The starting design is a 125-residue nanobody that sits against a mostly helical, largely hydrophobic patch on its target, the anti-sigma F factor antagonist from Clostridiaceae. Every structure and effect described here comes from computer prediction rather than measurement.

The target sequence is: MNLEFCKKGNILIITLCGELDHNSAEEVRVRVDDRIDRDNIKKAVLDFSRVTFMDSSGIGAVLGRYKKLSNKGGMLCIAMPNKNVSRIFELAGLYKIIKNYDTVDEAVRCI

The starting nanobody is: EVQLVESGGGLVEAGGSLRLSCVASGLTSGISIMAWFRQVPGQEREFVSHILWAGGLTYYADSVKGRFTISRDNAKNAMYLQMNELKPDDTAVYYCAAGSRLSAEMLSPEGYRFWGQGTQVTVSS

In silico complex, binder last:
């Protein structure tokens, strides 16, 4: 798993590259939480455009970051999951609480 | 191996409430998702609700949304279904199910490997 961070204004864009599973979820949690805390981030976009696979540990990592930002009065959204990942998100019920966008630019504009 | 035992079924009048419980035992550390299904004789098992073991994210069939609430207690390895505003159409055998991973079949019986014996819910008019 590789993580890339970019800011657009006060919004942190977190690009996830690879497989989001039980092997990588802890790294995602540690690195994302550290960056949120260091930069006092309140709004973030998880860019899923390069995520190839995801399991239940990955959903837990996403929900944990959502809760963390919500507790700070902020928000988290998702951009560009592939069809397989998006179907898992939909059937698991994640889209009821976390918005999904077709592009990162759209996500940034709406949050 | 995982064993699932349901309880809490019974006879209730329309508009009433029941709370179902499902207790998991055995090798439960691999459970990723638990669900309730129901079955009327002569019909296939119908999805009711599921809950993810990590994070507690829930999903409901449209027919029960707003009336039923699924919940869990990880310390007791238990899942619950609070059923309010019960209707005669809710009459069925209710099954607890558990799966070891998430799949595109989360809304169908094929997504779940472990099943309880079922508990009867009867709603009279």
């Amino acid at each position: 798993m590789n993580l890339e961070f970019c800011k657009k204004g006060n919004i942190l864009i977190i690009t996830l590259c690879g497989e989001l599973d039980h092997n990588s979820a802890e790294e995602v949690r540690v690195r994302v939480d550290d960056r949120i805390d260091r930069d006092n981030i309140k709004k973030a976009v998880l860019d899923f455009s390069r995520v190839t696979f995801m399991d239940s540990s990955g959903i837990g990592a996403v929900l944990g970051r959502y809760k963390k930002l919500s507790n700070k009065g902020g928000m988290l959204c998702i951009a560009m999951p592939n069809k397989n990942v998006s179907r898992i998100f939909e059937l698991a019920g994640l889209y009821k609480i976390i918005k999904n966008y077709d592009t990162v630019d759209e996500a940034v504009r709406c949050i | 191996e995982v064993q699932l035992v349901e309880s809490g079924g019974g006879l209730v009048e329309a508009g009433g409430s029941l709370r179902l419980s499902c207790v998991a035992s055995g090798l439960t550390s691999g459970i990723s998702i638990m669900a309730w299904f129901r079955q009327v004789p002569g019909q296939e098992r119908e999805f009711v609700s599921h809950i993810l073991w990590a994070g507690g994210l829930t999903y409901y069939a449209d027919s029960v949304k707003g009336r039923f609430t699924i919940s869990r207690d990880n310390a007791k390895n238990a899942m619950y279904l609070q059923m309010n505003e019960l209707k005669p159409d809710d009459t069925a055998v209710y099954y607890c199910a558990a799966g070891s991973r998430l799949s595109a079949e989360m809304l169908s019986p094929e997504g779940y490997r472990f099943w309880g014996q079922g508990t009867q819910v009867t709603v009279s008019s």

Numbering runs sequentially along each chain and follows no antibody scheme. In the binder's CDR1, Ser32 hydrogen bonds to target Ser56. In CDR2, His50 hydrogen bonds to the backbone of target Leu91, Leu52 rests on target Ile59 and Ala92, and Leu57 covers target Leu63, Ala92, Gly93 and Leu94. Binder Tyr59 lies against target Lys96, which also has the like charge of framework Lys65 nearby.

From CDR3, Leu102 reaches target Ser56, Ile59 and Ile88, while Ala104 meets target Arg87. Binder Met106 and Leu107 both lean on target Leu91, and the methionine also touches target Ile88.

What happens when CDR3 takes S100R, A104G, M106L and L107I together? The set is predicted to impair binding severely, so the starting design remains the current lead. Binder Ser100 has no stable partner, but the other three original residues cover target Arg87, Ile88 and Leu91, and the variant cannot be placed reliably. Glycine may loosen the loop, and the reshaped hydrophobic side chains may fit poorly, though no single replacement can be blamed.

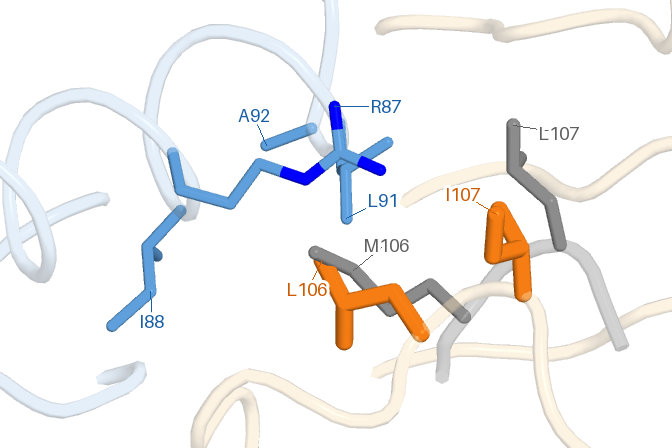
M106L and L107I are shown beside target Arg87, Ile88, Leu91 and Ala92, with old side chains gray, new ones orange and target residues blue. In every panel, a dashed line is a polar contact in that particular model; the text counts only contacts that most of the models share.

How does A104T fare on its own? It is predicted to improve binding and is carried forward. Like the alanine, binder Thr104 rests against target Arg87. Threonine adds a methyl and a hydroxyl group, which plausibly suit an arginine, with its hydrocarbon stem and polar tip, although no new hydrogen bond appears.

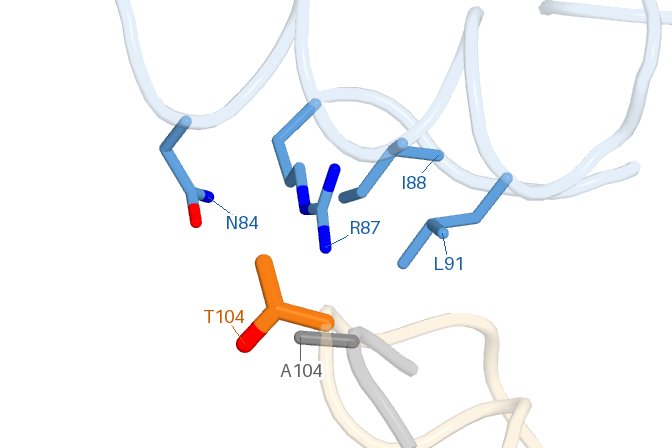
A104T is shown with target Asn84, Arg87, Ile88 and Leu91.

What comes of combining I31L, L52V, S100R and E110S? The combination is computed to be favorable, and all four join the current lead. Binder positions 31, 100 and 110 make no lasting contact before or after. The shorter Val52 keeps target Ala92 but lets go of Ile59, while binder Met106 gains a contact with that alanine and binder His50 loses one. These shifts do not clearly explain the gain, but S100R is evidently tolerable in this company.

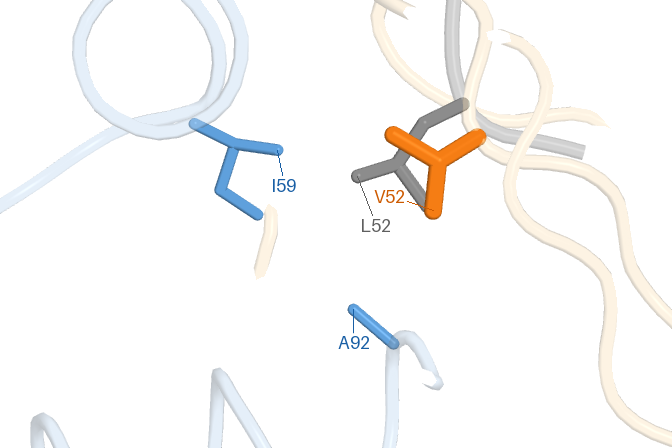
L52V appears next to target Ile59 and Ala92.

Does S103T make a difference? Predicted binding stays about the same, and the serine is retained. Either residue only grazes target Ile88, so the extra methyl group probably has little to press against.

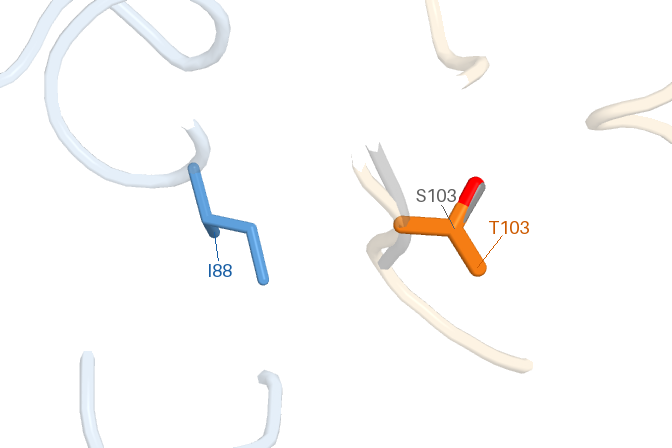
S103T is drawn with target Ile88.

And what about G99S, in the same loop? It is computed to be neutral and is not adopted. Neither glycine nor serine holds a contact with the target, and the loop seems able to accommodate a small side chain here.

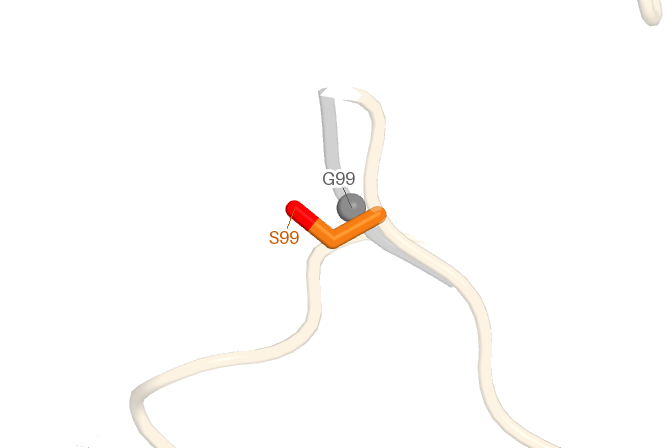
G99S is shown with no target residue close enough to draw.

How does CDR2 respond to V52L with W53T? The pair is predicted to improve binding, giving a new current lead. The restored Leu52 touches target Ala92, as valine does, and neither residue at binder position 53 engages the target steadily. Nearby, target Ile59 changes partners, from binder Leu102 to binder Ala54. Removing the bulky tryptophan may let CDR2 settle differently, but the effects of the two replacements cannot be separated.

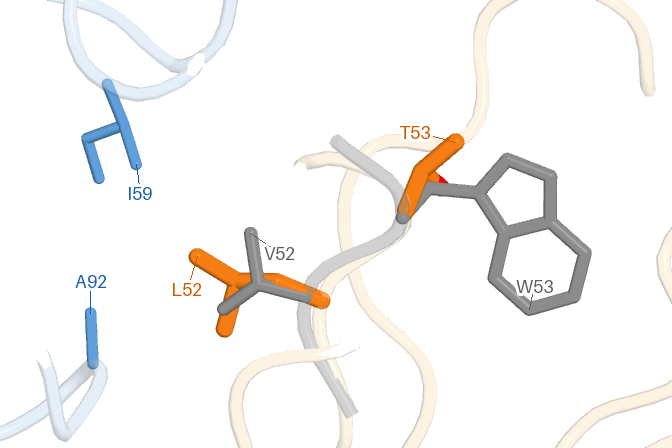
V52L and W53T are shown with target Ile59 and Ala92.

What do S32G and L52F do together? They are computed to be strongly unfavorable and are dropped. In the current lead, Ser32 hydrogen bonds to target Ser56 and Leu52 sits on target Ala92, whereas the variant has no dependable binding arrangement. Glycine lacks the serine's hydroxyl, and phenylalanine may be too large for the leucine's space. Either could be responsible.

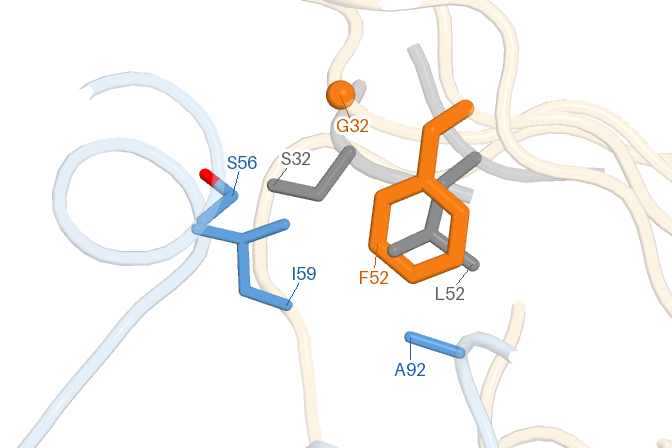
L52F and S32G appear alongside target Ser56, Ile59 and Ala92.

Does it matter if S110E restores the original glutamate? Computed binding is essentially unchanged, so the current lead keeps Ser110. Neither side chain has a steady partner on the target, which fits the apparent indifference to charge. Binder Leu102 regains its contact with target Ile59, without evident benefit.

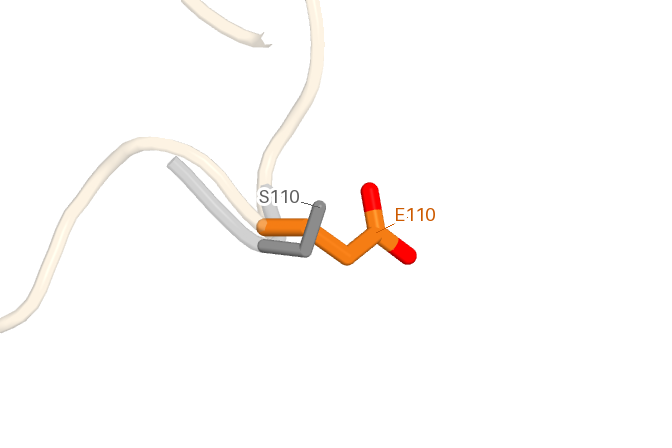
S110E is shown with no target residue within drawing range.

What is the effect of L102R? Predicted binding is sharply impaired, and the leucine stays. Binder Leu102 lies against target Ser56, near the hydrophobic Ile59 and Ile88, and with arginine the complex becomes too uncertain to assign contacts. A long, charged side chain is probably hard to accommodate in such nonpolar surroundings.

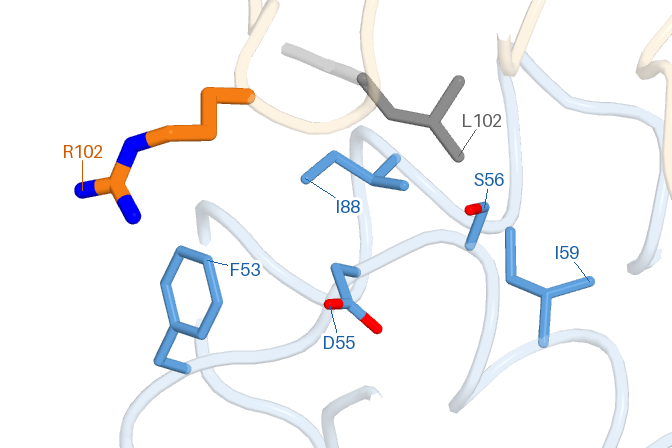
L102R is laid onto the earlier design's pose, among target Phe53, Asp55, Ser56, Ile59 and Ile88.

How do S32N, L57I, Y59H and R101Y work as a group? They are computed to be highly unfavorable, and none is kept. Beforehand, binder Ser32 bonds to target Ser56, Leu57 covers target Leu63, Ala92 and Leu94, Tyr59 now rests on target Leu91, and Arg101 brushes target Phe53. Afterward, no convincing placement emerges. All three loops change at once, so the cause is unresolved, though even isoleucine could upset a leucine's fit by branching closer to the backbone.

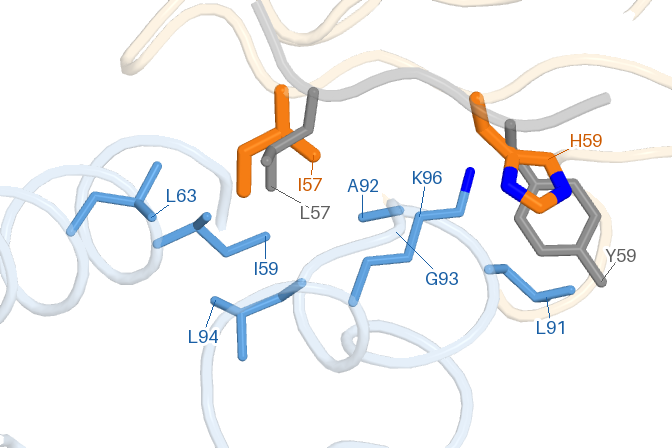
L57I and Y59H are shown with target residues including Leu63, Leu91, Ala92, Leu94 and Lys96.

Where does pairing H50F with R101L take the design? A large loss of binding is predicted, leaving the current lead in place. Binder His50 hydrogen bonds to the backbone of target Leu91, while Arg101 only skims target Phe53, and the variant's contacts cannot be trusted. Phenylalanine's ring cannot make that hydrogen bond, so H50F is the likelier culprit, but it is not tested alone.

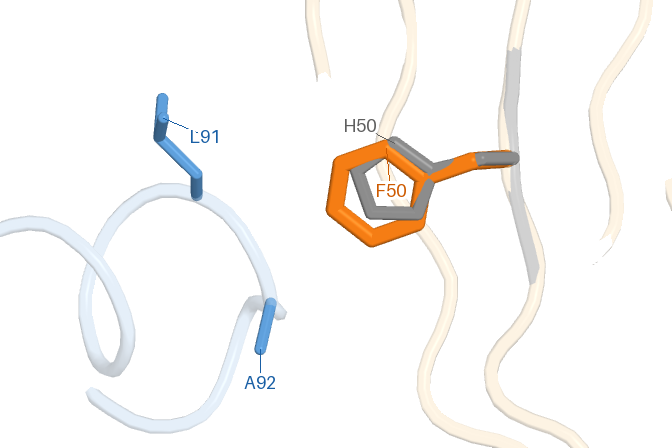
H50F is overlaid on the earlier design's pose, beside target Leu91 and Ala92.

Does G99S behave differently now that CDR2 has changed? Again it leaves predicted binding about where it is, and Gly99 remains. This binder position still has no stable contact with the target, whichever residue it holds.

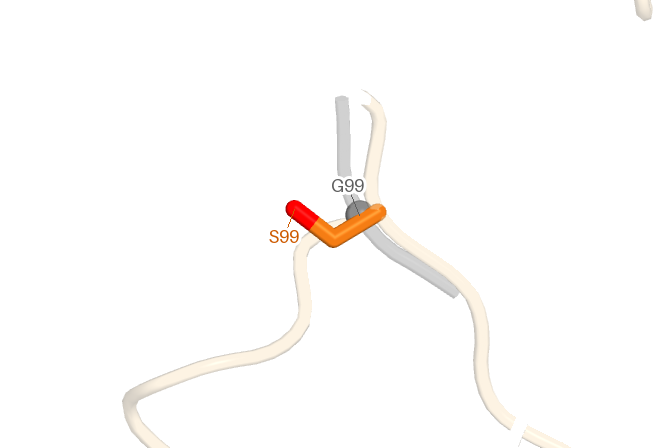
G99S is drawn alone, as no target residue lies near enough.

What follows from M106T? This replacement is predicted to impair binding greatly and is set aside. Binder Met106 lies across target Ile88 and Leu91, whereas threonine keeps no steady hold on the target. The likely reason is that a short, partly polar side chain cannot reach the hydrophobic surface that a long, flexible methionine covers.

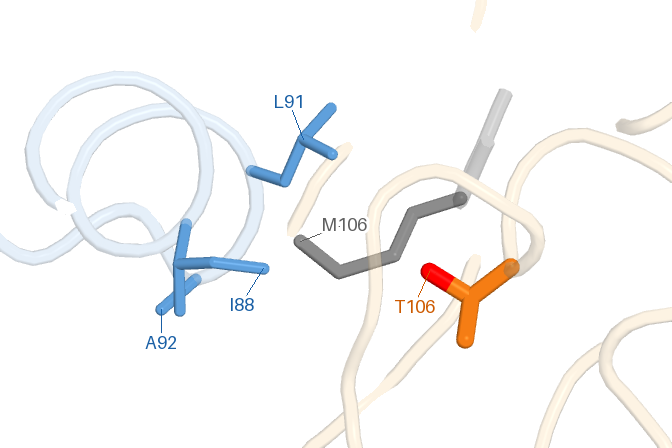
M106T is shown with target Ile88, Leu91 and Ala92.

How does the interface take L57F? The change is computed to be very unfavorable, so Leu57 is retained. The binder's leucine nestles among target Leu63, Ala92 and Leu94, but the phenylalanine variant finds no well-defined position. Since both residues are hydrophobic, size and shape appear to matter here, with a rigid ring perhaps crowding the site.

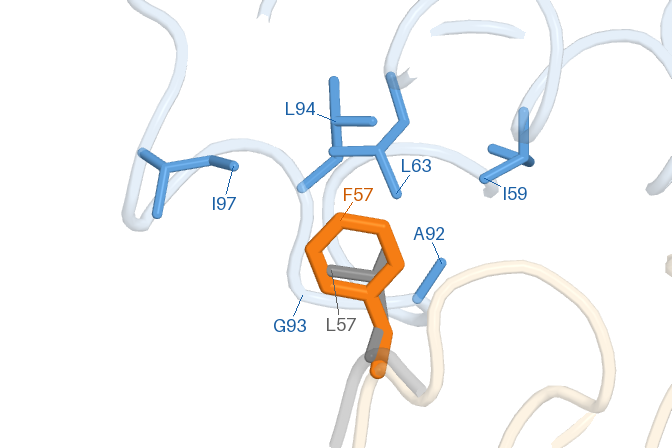
L57F appears with target Ile59, Leu63, Ala92, Gly93, Leu94 and Ile97.

What if G55S, L57T, L102F and S103G are made at once? Binding is predicted to suffer heavily, and the current lead stands. Binder Gly55 and Ser103 lightly touch target Leu63 and Ile88, respectively, while Leu57 covers the patch around target Leu94 and Leu102 meets target Ser56. The variant yields no reliable complex. Losing the two leucines is a plausible cause, as each position is sensitive to a different single replacement, but moving glycines around may also reshape the loops.

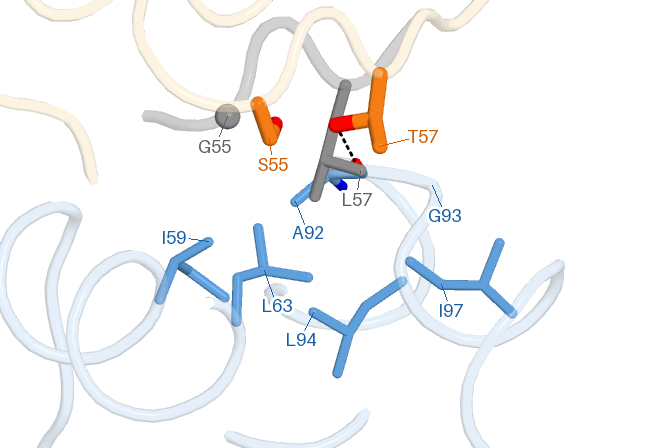
L57T and G55S are drawn with target residues including Ile59, Leu63, Ala92 and Leu94.

How do H50K, T58Y, Y59S and L107R turn out? Together they are computed to be deeply unfavorable and are discarded. In the current lead, His50, Tyr59 and Leu107 converge on target Leu91, and Thr58 makes a backbone hydrogen bond with target Lys96. The variant's position on the target is uncertain. Placing two positive charges around a leucine while removing an aromatic ring probably suits it poorly, although the individual contributions are unknown.

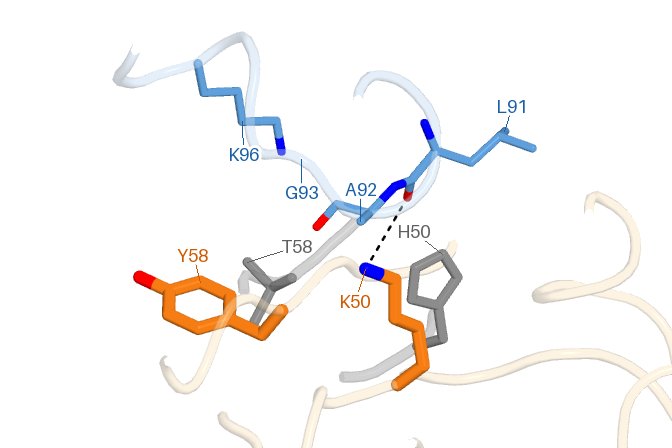
H50K and T58Y are shown with target Leu91, Ala92, Gly93 and Lys96.

The best design overall is the one reached with V52L and W53T, and it is predicted to bind far better than the start, with moderate confidence in its modelled interface. It carries I31L, W53T, S100R, A104T and E110S, with position 52 back at its original leucine.

Its sequence is: EVQLVESGGGLVEAGGSLRLSCVASGLTSGLSIMAWFRQVPGQEREFVSHILTAGGLTYYADSVKGRFTISRDNAKNAMYLQMNELKPDDTAVYYCAAGRRLSTEMLSPSGYRFWGQGTQVTVSS

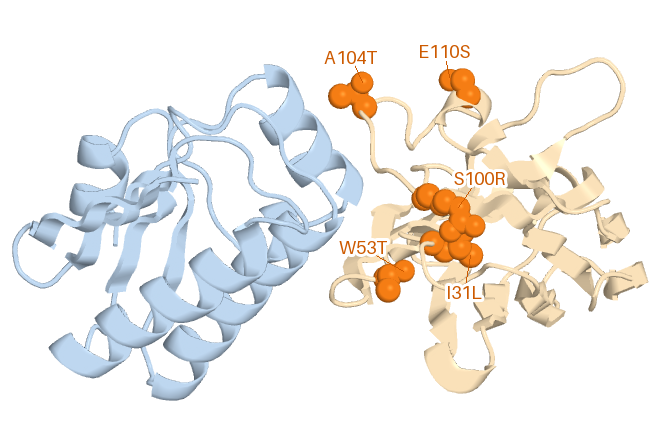
The whole final complex is shown with the target pale blue, the binder pale orange and the side chains that differ from the start as orange spheres.

For this target, the predictions favor closely fitted hydrophobic side chains, supported by hydrogen bonds. The clearest evidence is for binder Leu57 on target Leu63, Ala92 and Leu94, binder Met106 on target Ile88 and Leu91, and binder Leu102 beside target Ser56. At binder position 104, threonine is preferred to alanine against target Arg87.

The best design also keeps polar Ser32 and His50 for hydrogen bonds to target Ser56 and the Leu91 backbone, along with the backbone bond between binder Thr58 and target Lys96. Its Leu52 and Ala54 meet target Ala92 and Ile59, respectively, and its Tyr59 and Leu107 flank target Leu91. These look worth preserving, though the case rests on modelled contacts and grouped replacements. Binder positions 99, 103 and 110 tolerate the alternatives tried.

The predictions argue against an aromatic ring at binder position 57, a long charged side chain at 102 and a short polar one at 106. More tentatively, they discourage disturbing the hydrogen bonds from positions 32 and 50, adding bulk at 52 or bringing charge close to target Leu91.